Target, the HicA-like toxin of a bacterial HicAB toxin-antitoxin system: MSKIEKLLLKLRRKPAPTDFTWDDLITLTRRAGFNESCTGGSHYMFQHESGYLFRASKTHPSGLLKMYQIRGAIEALKAVGFIPEGSDDEN

Starting design, a 65-residue minibinder: QDGFTNAEVARAFFALPRLAGRRLPREVERLFDEYDRRMEAAGSAAEKRRLTREFFRRFLAIVRQ

Here is the predicted structure of the unmutated complex.
């Protein structure tokens, strides 16, 4: 299983992970076609080549994603087609 | 609609670091902090979408003064 496949399984785990890191997010979003920019040391904007925007702020000092950020990341990846939308709902 | 596009928001945000030597304006930083607090506290997807649109509008207003 590739590093990206492992990260996707971790991100979508139920219950949600408490140890999903900012570095994991950067790795995953870059592979999905996002470019990120940071201001103020913690405020990030991720833009997909399609124009989709995903904004999140890095949590200090832990660098771990909060639950709402994990949900936001999943929605962003679905919106850009990196995760098939509705894949869990399809029969 | 909102009177702005995602492309406009992204262009403004990604241009901030290119202003060499500039620090994030204090007003923009306070806006980001407010948005993060409200997003974490929001109880519904509809509220989160409304907050995001409001945040983007206010951000553009600050940077386009």
């Amino acid at each position: 299983m590739s590093k990206i496949e492992k990260l996707l399984l971790k991100l979508r785990r139920k219950p949600a992970p408490t140890d999903f890191t900012w570095d994991d997010l950067i790795t995953l979003t870059r592979r999905a076609g996002f470019n990120e920019s940071c201001t103020g040391g913690s405020h990030y904007m991720f833009q997909h080549e399609s124009g989709y925007l995903f904004r999140a702020s890095k949590t200090h000092p832990s660098g771990l994603l909060k639950m709402y950020q994990i949900r936001g990341a999943i929605e962003a990846l679905k919106a850009v087609g990196f995760i098939p939308e509705g894949s869990d709902d399809e029969n | 609609q909102d009177g702005f596009t995602n492309a406009e928001v992204a262009r403004a945000f990604f241009a901030l670091p290119r202003l060499a030597g500039r620090r994030l304006p204090r007003e923009v930083e306070r806006l980001f902090d407010e948005y993060d607090r409200r997003m974490e506290a929001a109880g519904s997807a509809a509220e989160k979408r409304r907050l995001t649109r409001e945040f983007f509008r206010r951000f553009l207003a600050i940077v386009r003064q």

The site centers on the target's strands. Binder helix 1 lays nonpolar side chains against target Met45 and Leu53, helix 2 brings acidic ones to target His43, Arg55 and Lys66, and helix 3 reaches toward target Arg71. All structures and effects on binding here are computed, not measured. Each design is made from, and compared with, the best so far, called the incumbent.

Q: Does the design with lysine in place of Phe14 and tryptophan in place of Glu29 bind less well than the start?

A: Yes, it is predicted to bind far less well. Phe14 lay across target Asn35, Glu36, Ser37, Met45 and Gln47, while Glu29 only grazed target His43. Trading an aromatic ring for a charge may be costly, but no reliable complex emerges, and neither mutation can be blamed alone.

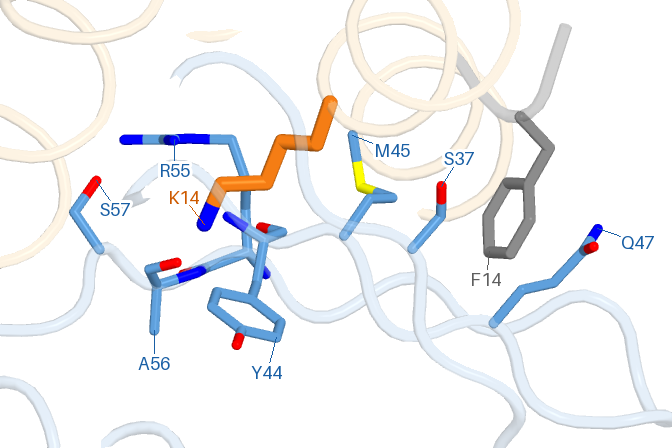
Lysine in place of Phe14, overlaid on the earlier pose near target Ser37, Met45 and Gln47, with the old side chain gray, the new orange and target residues blue. Throughout, dashed lines are the polar contacts of just the one model drawn; the text follows the consensus of the predictions, so the two can differ.

Q: Any binding benefit from isoleucine in place of Val9 and tyrosine in place of Glu40?

A: None, the pair is a large predicted liability. Val9 touched target Leu53, and Glu40 formed a salt bridge with target Lys66 while resting on target Tyr68. Isoleucine adds bulk and tyrosine removes the charge, but the binder's new placement is too uncertain to interpret.

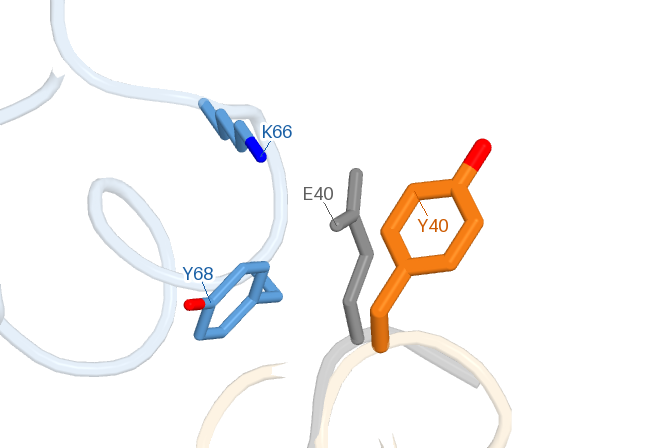
Tyrosine in place of Glu40, overlaid on the earlier pose beside target Lys66 and Tyr68.

Q: Do serine in place of Phe13 and histidine in place of Leu24 improve binding?

A: No, predicted binding is far worse. Phe13 sat against target Ser37, Thr39, Tyr44 and Met45, and Leu24 also met that threonine. Losing nonpolar surface plausibly hurts, though there is no dependable new structure to check.

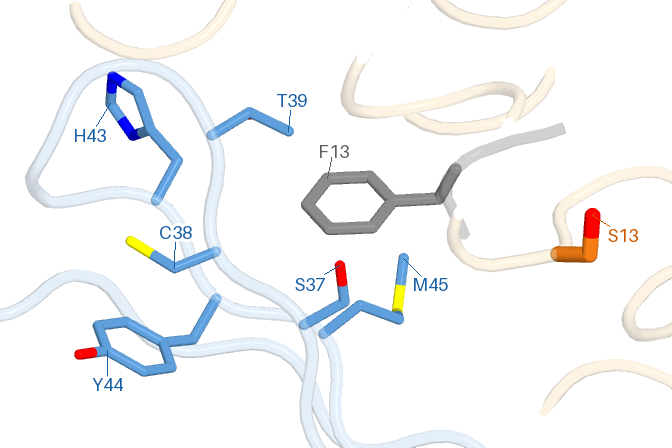
Serine in place of Phe13, overlaid on the earlier pose near target Ser37, Thr39, Tyr44 and Met45.

Q: Does the design with phenylalanine in place of Pro17 and leucine in place of Glu40 bind less well?

A: Yes, far less well by prediction. Pro17 only skimmed target Ser37 through Thr39, and leucine cannot keep Glu40's salt bridge to target Lys66. The binder cannot be placed reliably, so the cause stays open.

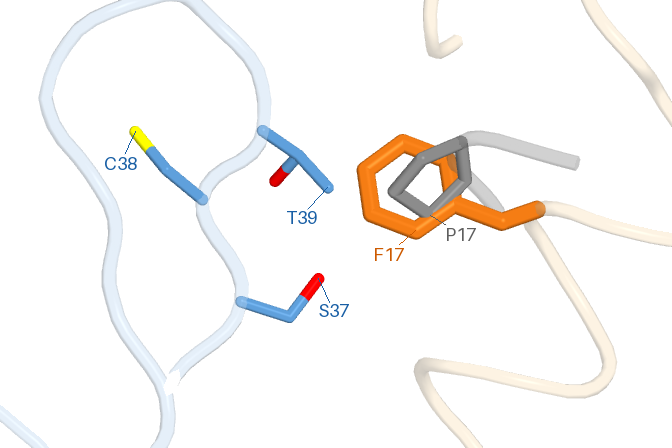
Phenylalanine in place of Pro17, overlaid on the earlier pose by target Ser37, Cys38 and Thr39.

Q: Any binding benefit from arginine in place of Lys48?

A: Yes, a predicted benefit, making this the incumbent. Both side chains put a positive charge on helix 3 near target Arg71, so that contact explains little. The gain may lie elsewhere: binder Arg49 now pairs with target Glu75, and binder Asp36 hydrogen-bonds to target Tyr68.

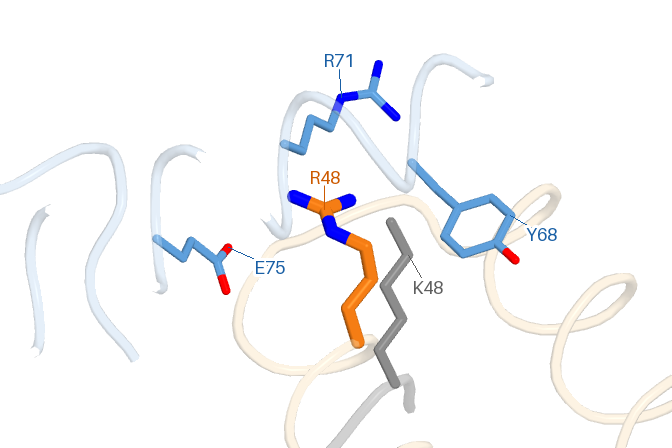
Arginine in place of Lys48, with target Tyr68, Arg71 and Glu75.

Q: Does glutamate in place of Met39 improve binding?

A: Yes, predicted binding rises, and the mutation is kept. Methionine on helix 2 leaned on target Tyr68. Glutamate retains that contact and adds a salt bridge to target Arg55, already a partner of binder Asp36. The added charge pairing probably outweighs a few contacts lost elsewhere.

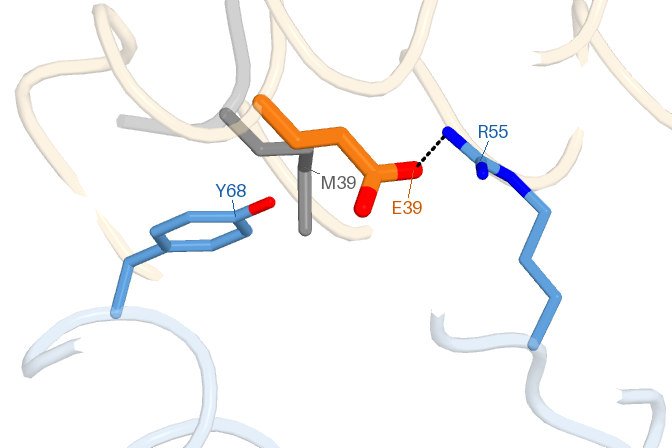
Glutamate in place of Met39, with target Arg55 and Tyr68.

Q: Does the design with alanine in place of Glu40 and leucine in place of Phe55 bind less well?

A: No, it is predicted to bind better, and both mutations carry forward. Ala40 still touches target Tyr68 but gives up the bridge to target Lys66. Leu55 rests on target Arg55 as phenylalanine did. Binder Phe14 gains contact with target Asn35, Glu36 and Gln47, which may compensate, but neither mutation earns the credit alone.

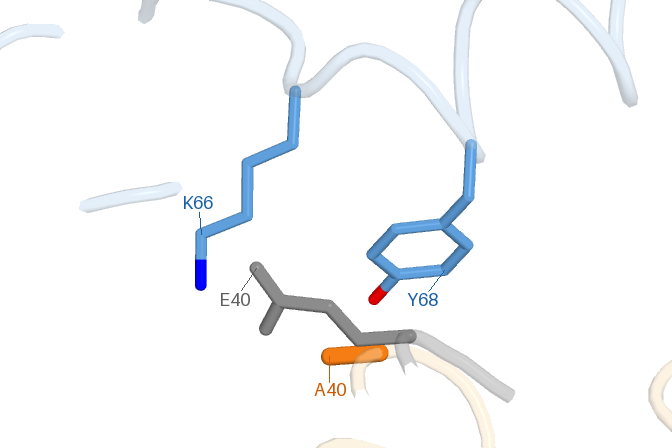
Alanine in place of Glu40, with target Lys66 and Tyr68.

Q: Any binding benefit from alanine in place of Val9?

A: None, it carries a large predicted cost. Valine reached from helix 1 to target Leu53, whereas alanine holds no consistent contact. Binder Ala10 picks up that leucine, but binder Asn6 loses its hydrogen bond to the target Gly51 backbone. Alanine seems too short for this nonpolar spot.

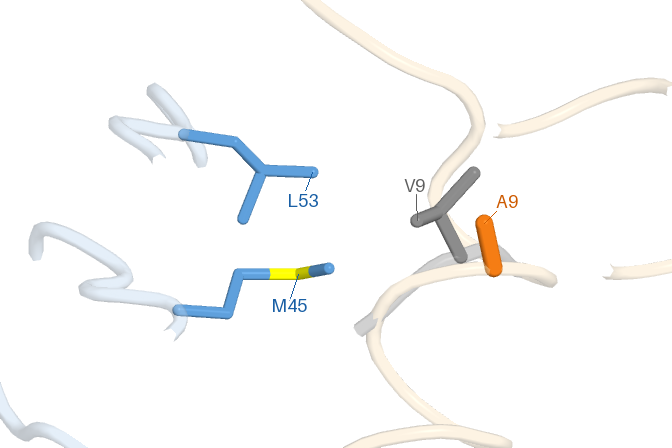
Alanine in place of Val9, with target Met45 and Leu53.

Q: Do leucine in place of Pro25 and glutamate in place of Ala40 improve binding?

A: Yes, modelled binding goes up, and this becomes the incumbent. Leu25 brushes target Thr39, where proline had no lasting contact. Glu40 restores the salt bridge with target Lys66 and stays against target Tyr68. The bridge is a plausible contributor, though the two effects are not separated.

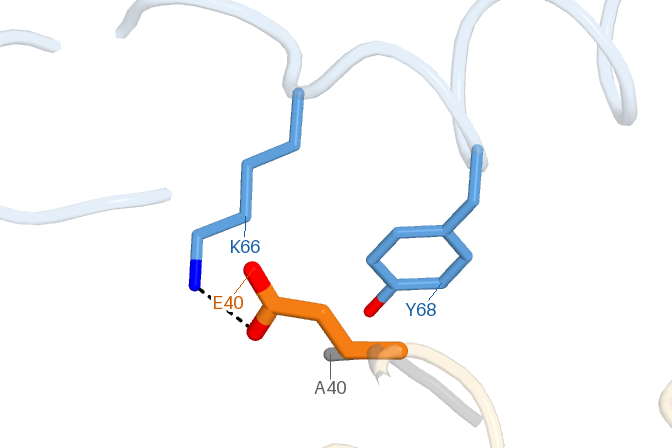
Glutamate in place of Ala40, with target Lys66 and Tyr68.

Q: Does the design with leucine in place of Val9 and tyrosine in place of Thr52 bind less well?

A: Yes, it is expected to bind far less well. Leu9 still meets target Leu53. Tyr52 lies against target Arg55, which threonine hardly reached, and hydrogen-bonds to its backbone. However, binder Phe32 leaves target Met45 and binder Phe56 leaves target Leu53, suggesting that added bulk at either position disturbs neighboring packing.

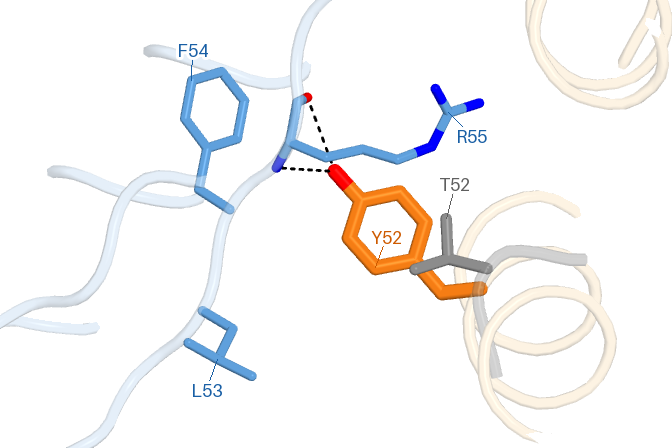
Tyrosine in place of Thr52, with target Leu53, Phe54 and Arg55.

Q: Any binding benefit from tryptophan in place of Glu39?

A: None, predicted binding drops sharply. Tryptophan settles against target Tyr68 and Gly72 but forfeits the salt bridge to target Arg55, and binder Arg48 loses its contact with that tyrosine. Charge pairing appears worth more here than a large ring.

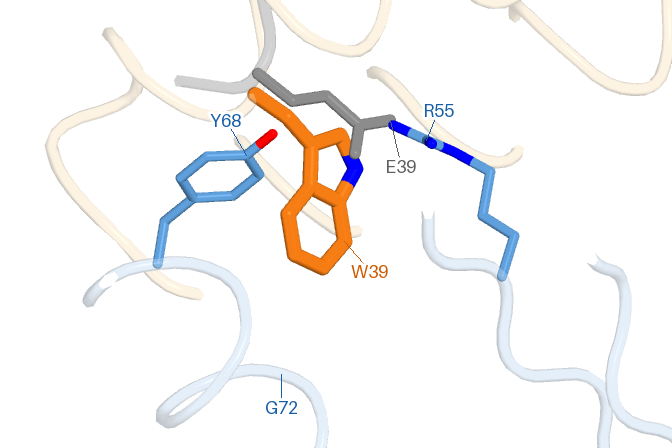
Tryptophan in place of Glu39, with target Arg55, Tyr68 and Gly72.

Q: Does glycine in place of Ala10 improve binding?

A: No, computed binding stays about the same, and the incumbent stands. Alanine touched target Gln47, while glycine scarcely reaches that residue or target Leu53. This methyl group on helix 1 apparently contributes little.

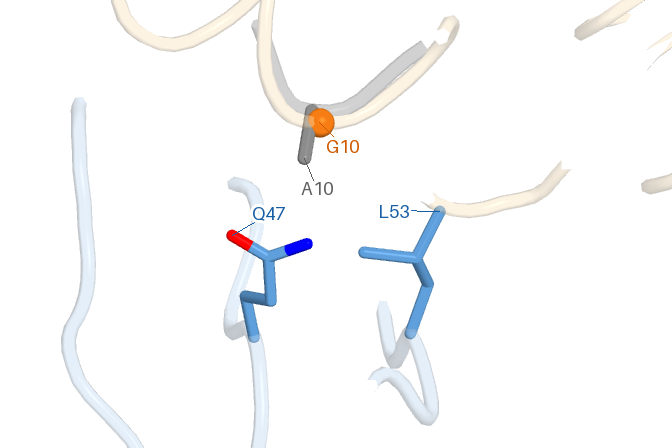
Glycine in place of Ala10, with target Gln47 and Leu53.

Q: Does the design with tryptophan in place of Phe13 bind less well?

A: No, about as well by prediction, so Phe13 stays. Tryptophan covers much the same patch, exchanging target Cys38 for target His43 and adding a hydrogen bond to the target Ser37 backbone. Losses elsewhere, including binder Phe14's contact with target Met45, may offset that bond.

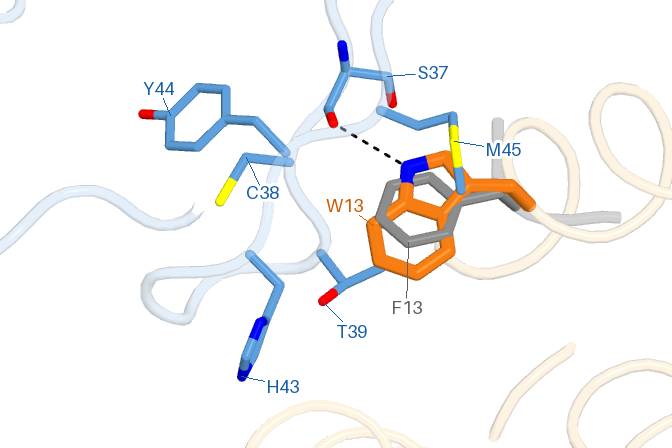
Tryptophan in place of Phe13, with target Ser37, Thr39, His43, Tyr44 and Met45.

Q: Any binding benefit from glutamine in place of Glu39 and lysine in place of Glu40?

A: None, the predicted penalty is large. The salt bridges to target Arg55 and Lys66 both vanish, and neither new side chain keeps hold of the target. Neutralizing one acid and reversing the other's charge likely leaves helix 2 poorly matched to this basic surface.

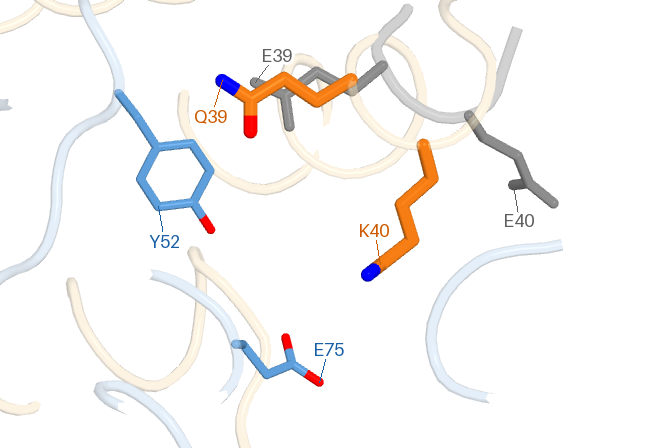
Lysine in place of Glu40 and glutamine in place of Glu39, with the old binder overlaid on the new pose and target Tyr52 and Glu75 drawn.

Q: Do asparagine in place of Glu29 and phenylalanine in place of Leu55 improve binding?

A: No, predicted binding is about level, and neither is kept. Asn29 stays against target His43 but lacks glutamate's hydrogen bond to target Thr39. Either residue at binder position 55 rests on target Arg55. Both mutations look tolerable, unless their effects cancel.

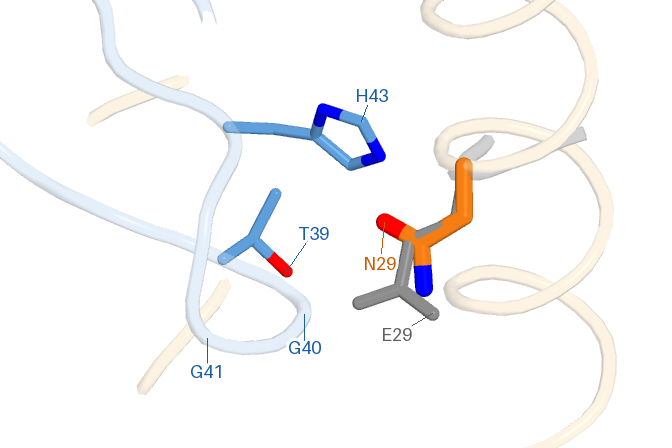
Asparagine in place of Glu29, with target Thr39, Gly40, Gly41 and His43.

Q: Does the design with aspartate in place of Glu40 bind less well?

A: No, it is modelled to bind about as well, and the incumbent remains. The shorter acid still bridges to target Lys66, and it hydrogen-bonds to target Tyr68, which glutamate lay against. With the charge preserved, length seems to matter little.

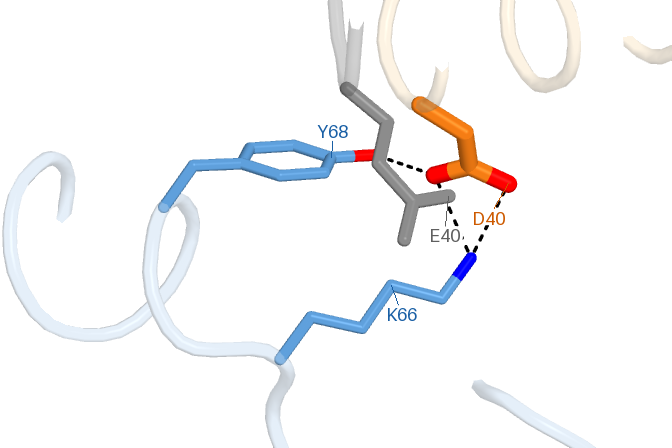
Aspartate in place of Glu40, with target Lys66 and Tyr68.

Q: Any binding benefit from isoleucine in place of Phe14?

A: Neither benefit nor harm is predicted, and Phe14 stays. Its broad contact with the target's strands shrinks to a light touch on target Ser37. Binder Leu16 and Pro17 now meet target Thr39, and binder Phe13 meets target His43, perhaps making up the difference.

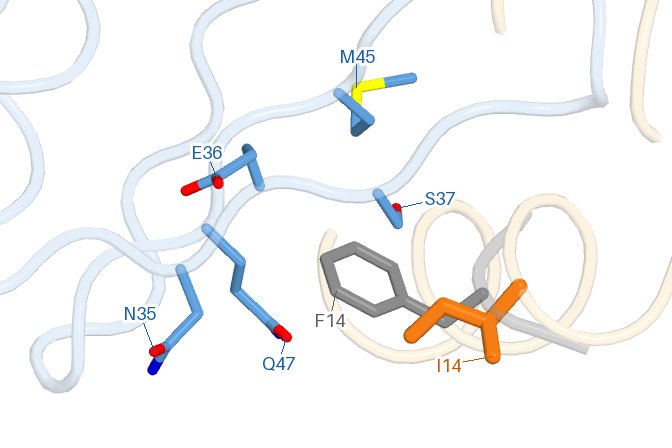
Isoleucine in place of Phe14, with target Asn35, Glu36, Ser37, Met45 and Gln47.

The best design overall: QDGFTNAEVARAFFALPRLAGRRLLREVERLFDEYDRREEAAGSAAERRRLTRELFRRFLAIVRQ

It carries leucine in place of Pro25, glutamate in place of Met39, arginine in place of Lys48 and leucine in place of Phe55. Its interface is modelled with confidence, and its predicted binding is far better than the start's.

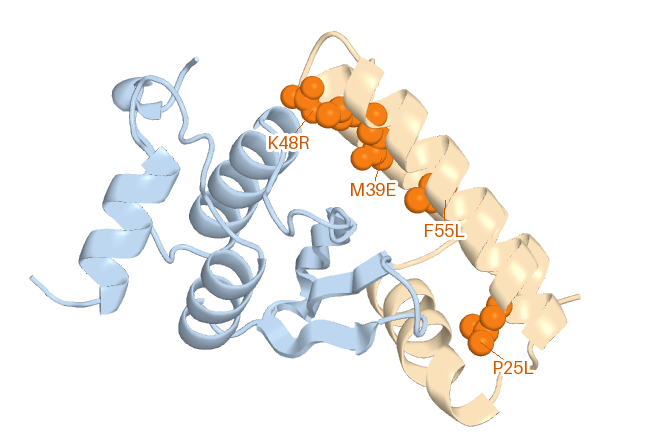
The final complex, with the target pale blue, the binder pale orange and side chains that differ from the start as orange spheres.

The predictions favor a binder that combines fitted nonpolar packing with an acidic helix 2. For packing, they favor valine at binder position 9 against target Leu53, and phenylalanine or tryptophan at 13 against target Tyr44 and Met45. Binder Phe32 and Phe56 share this surface but were never varied. For charge, they favor glutamate at 39, joining binder Asp36 at target Arg55, and either acid at 40 facing target Lys66, although one improved design had alanine there. Arginine is preferred to lysine at 48. Binder position 10 accepts glycine and 14 accepts isoleucine.

The predictions argue against alanine at 9, tryptophan at 39, and removing both acids at 39 and 40. Larger residues at 9, serine at 13 and lysine at 14 also warrant caution, though each was tried only alongside another mutation.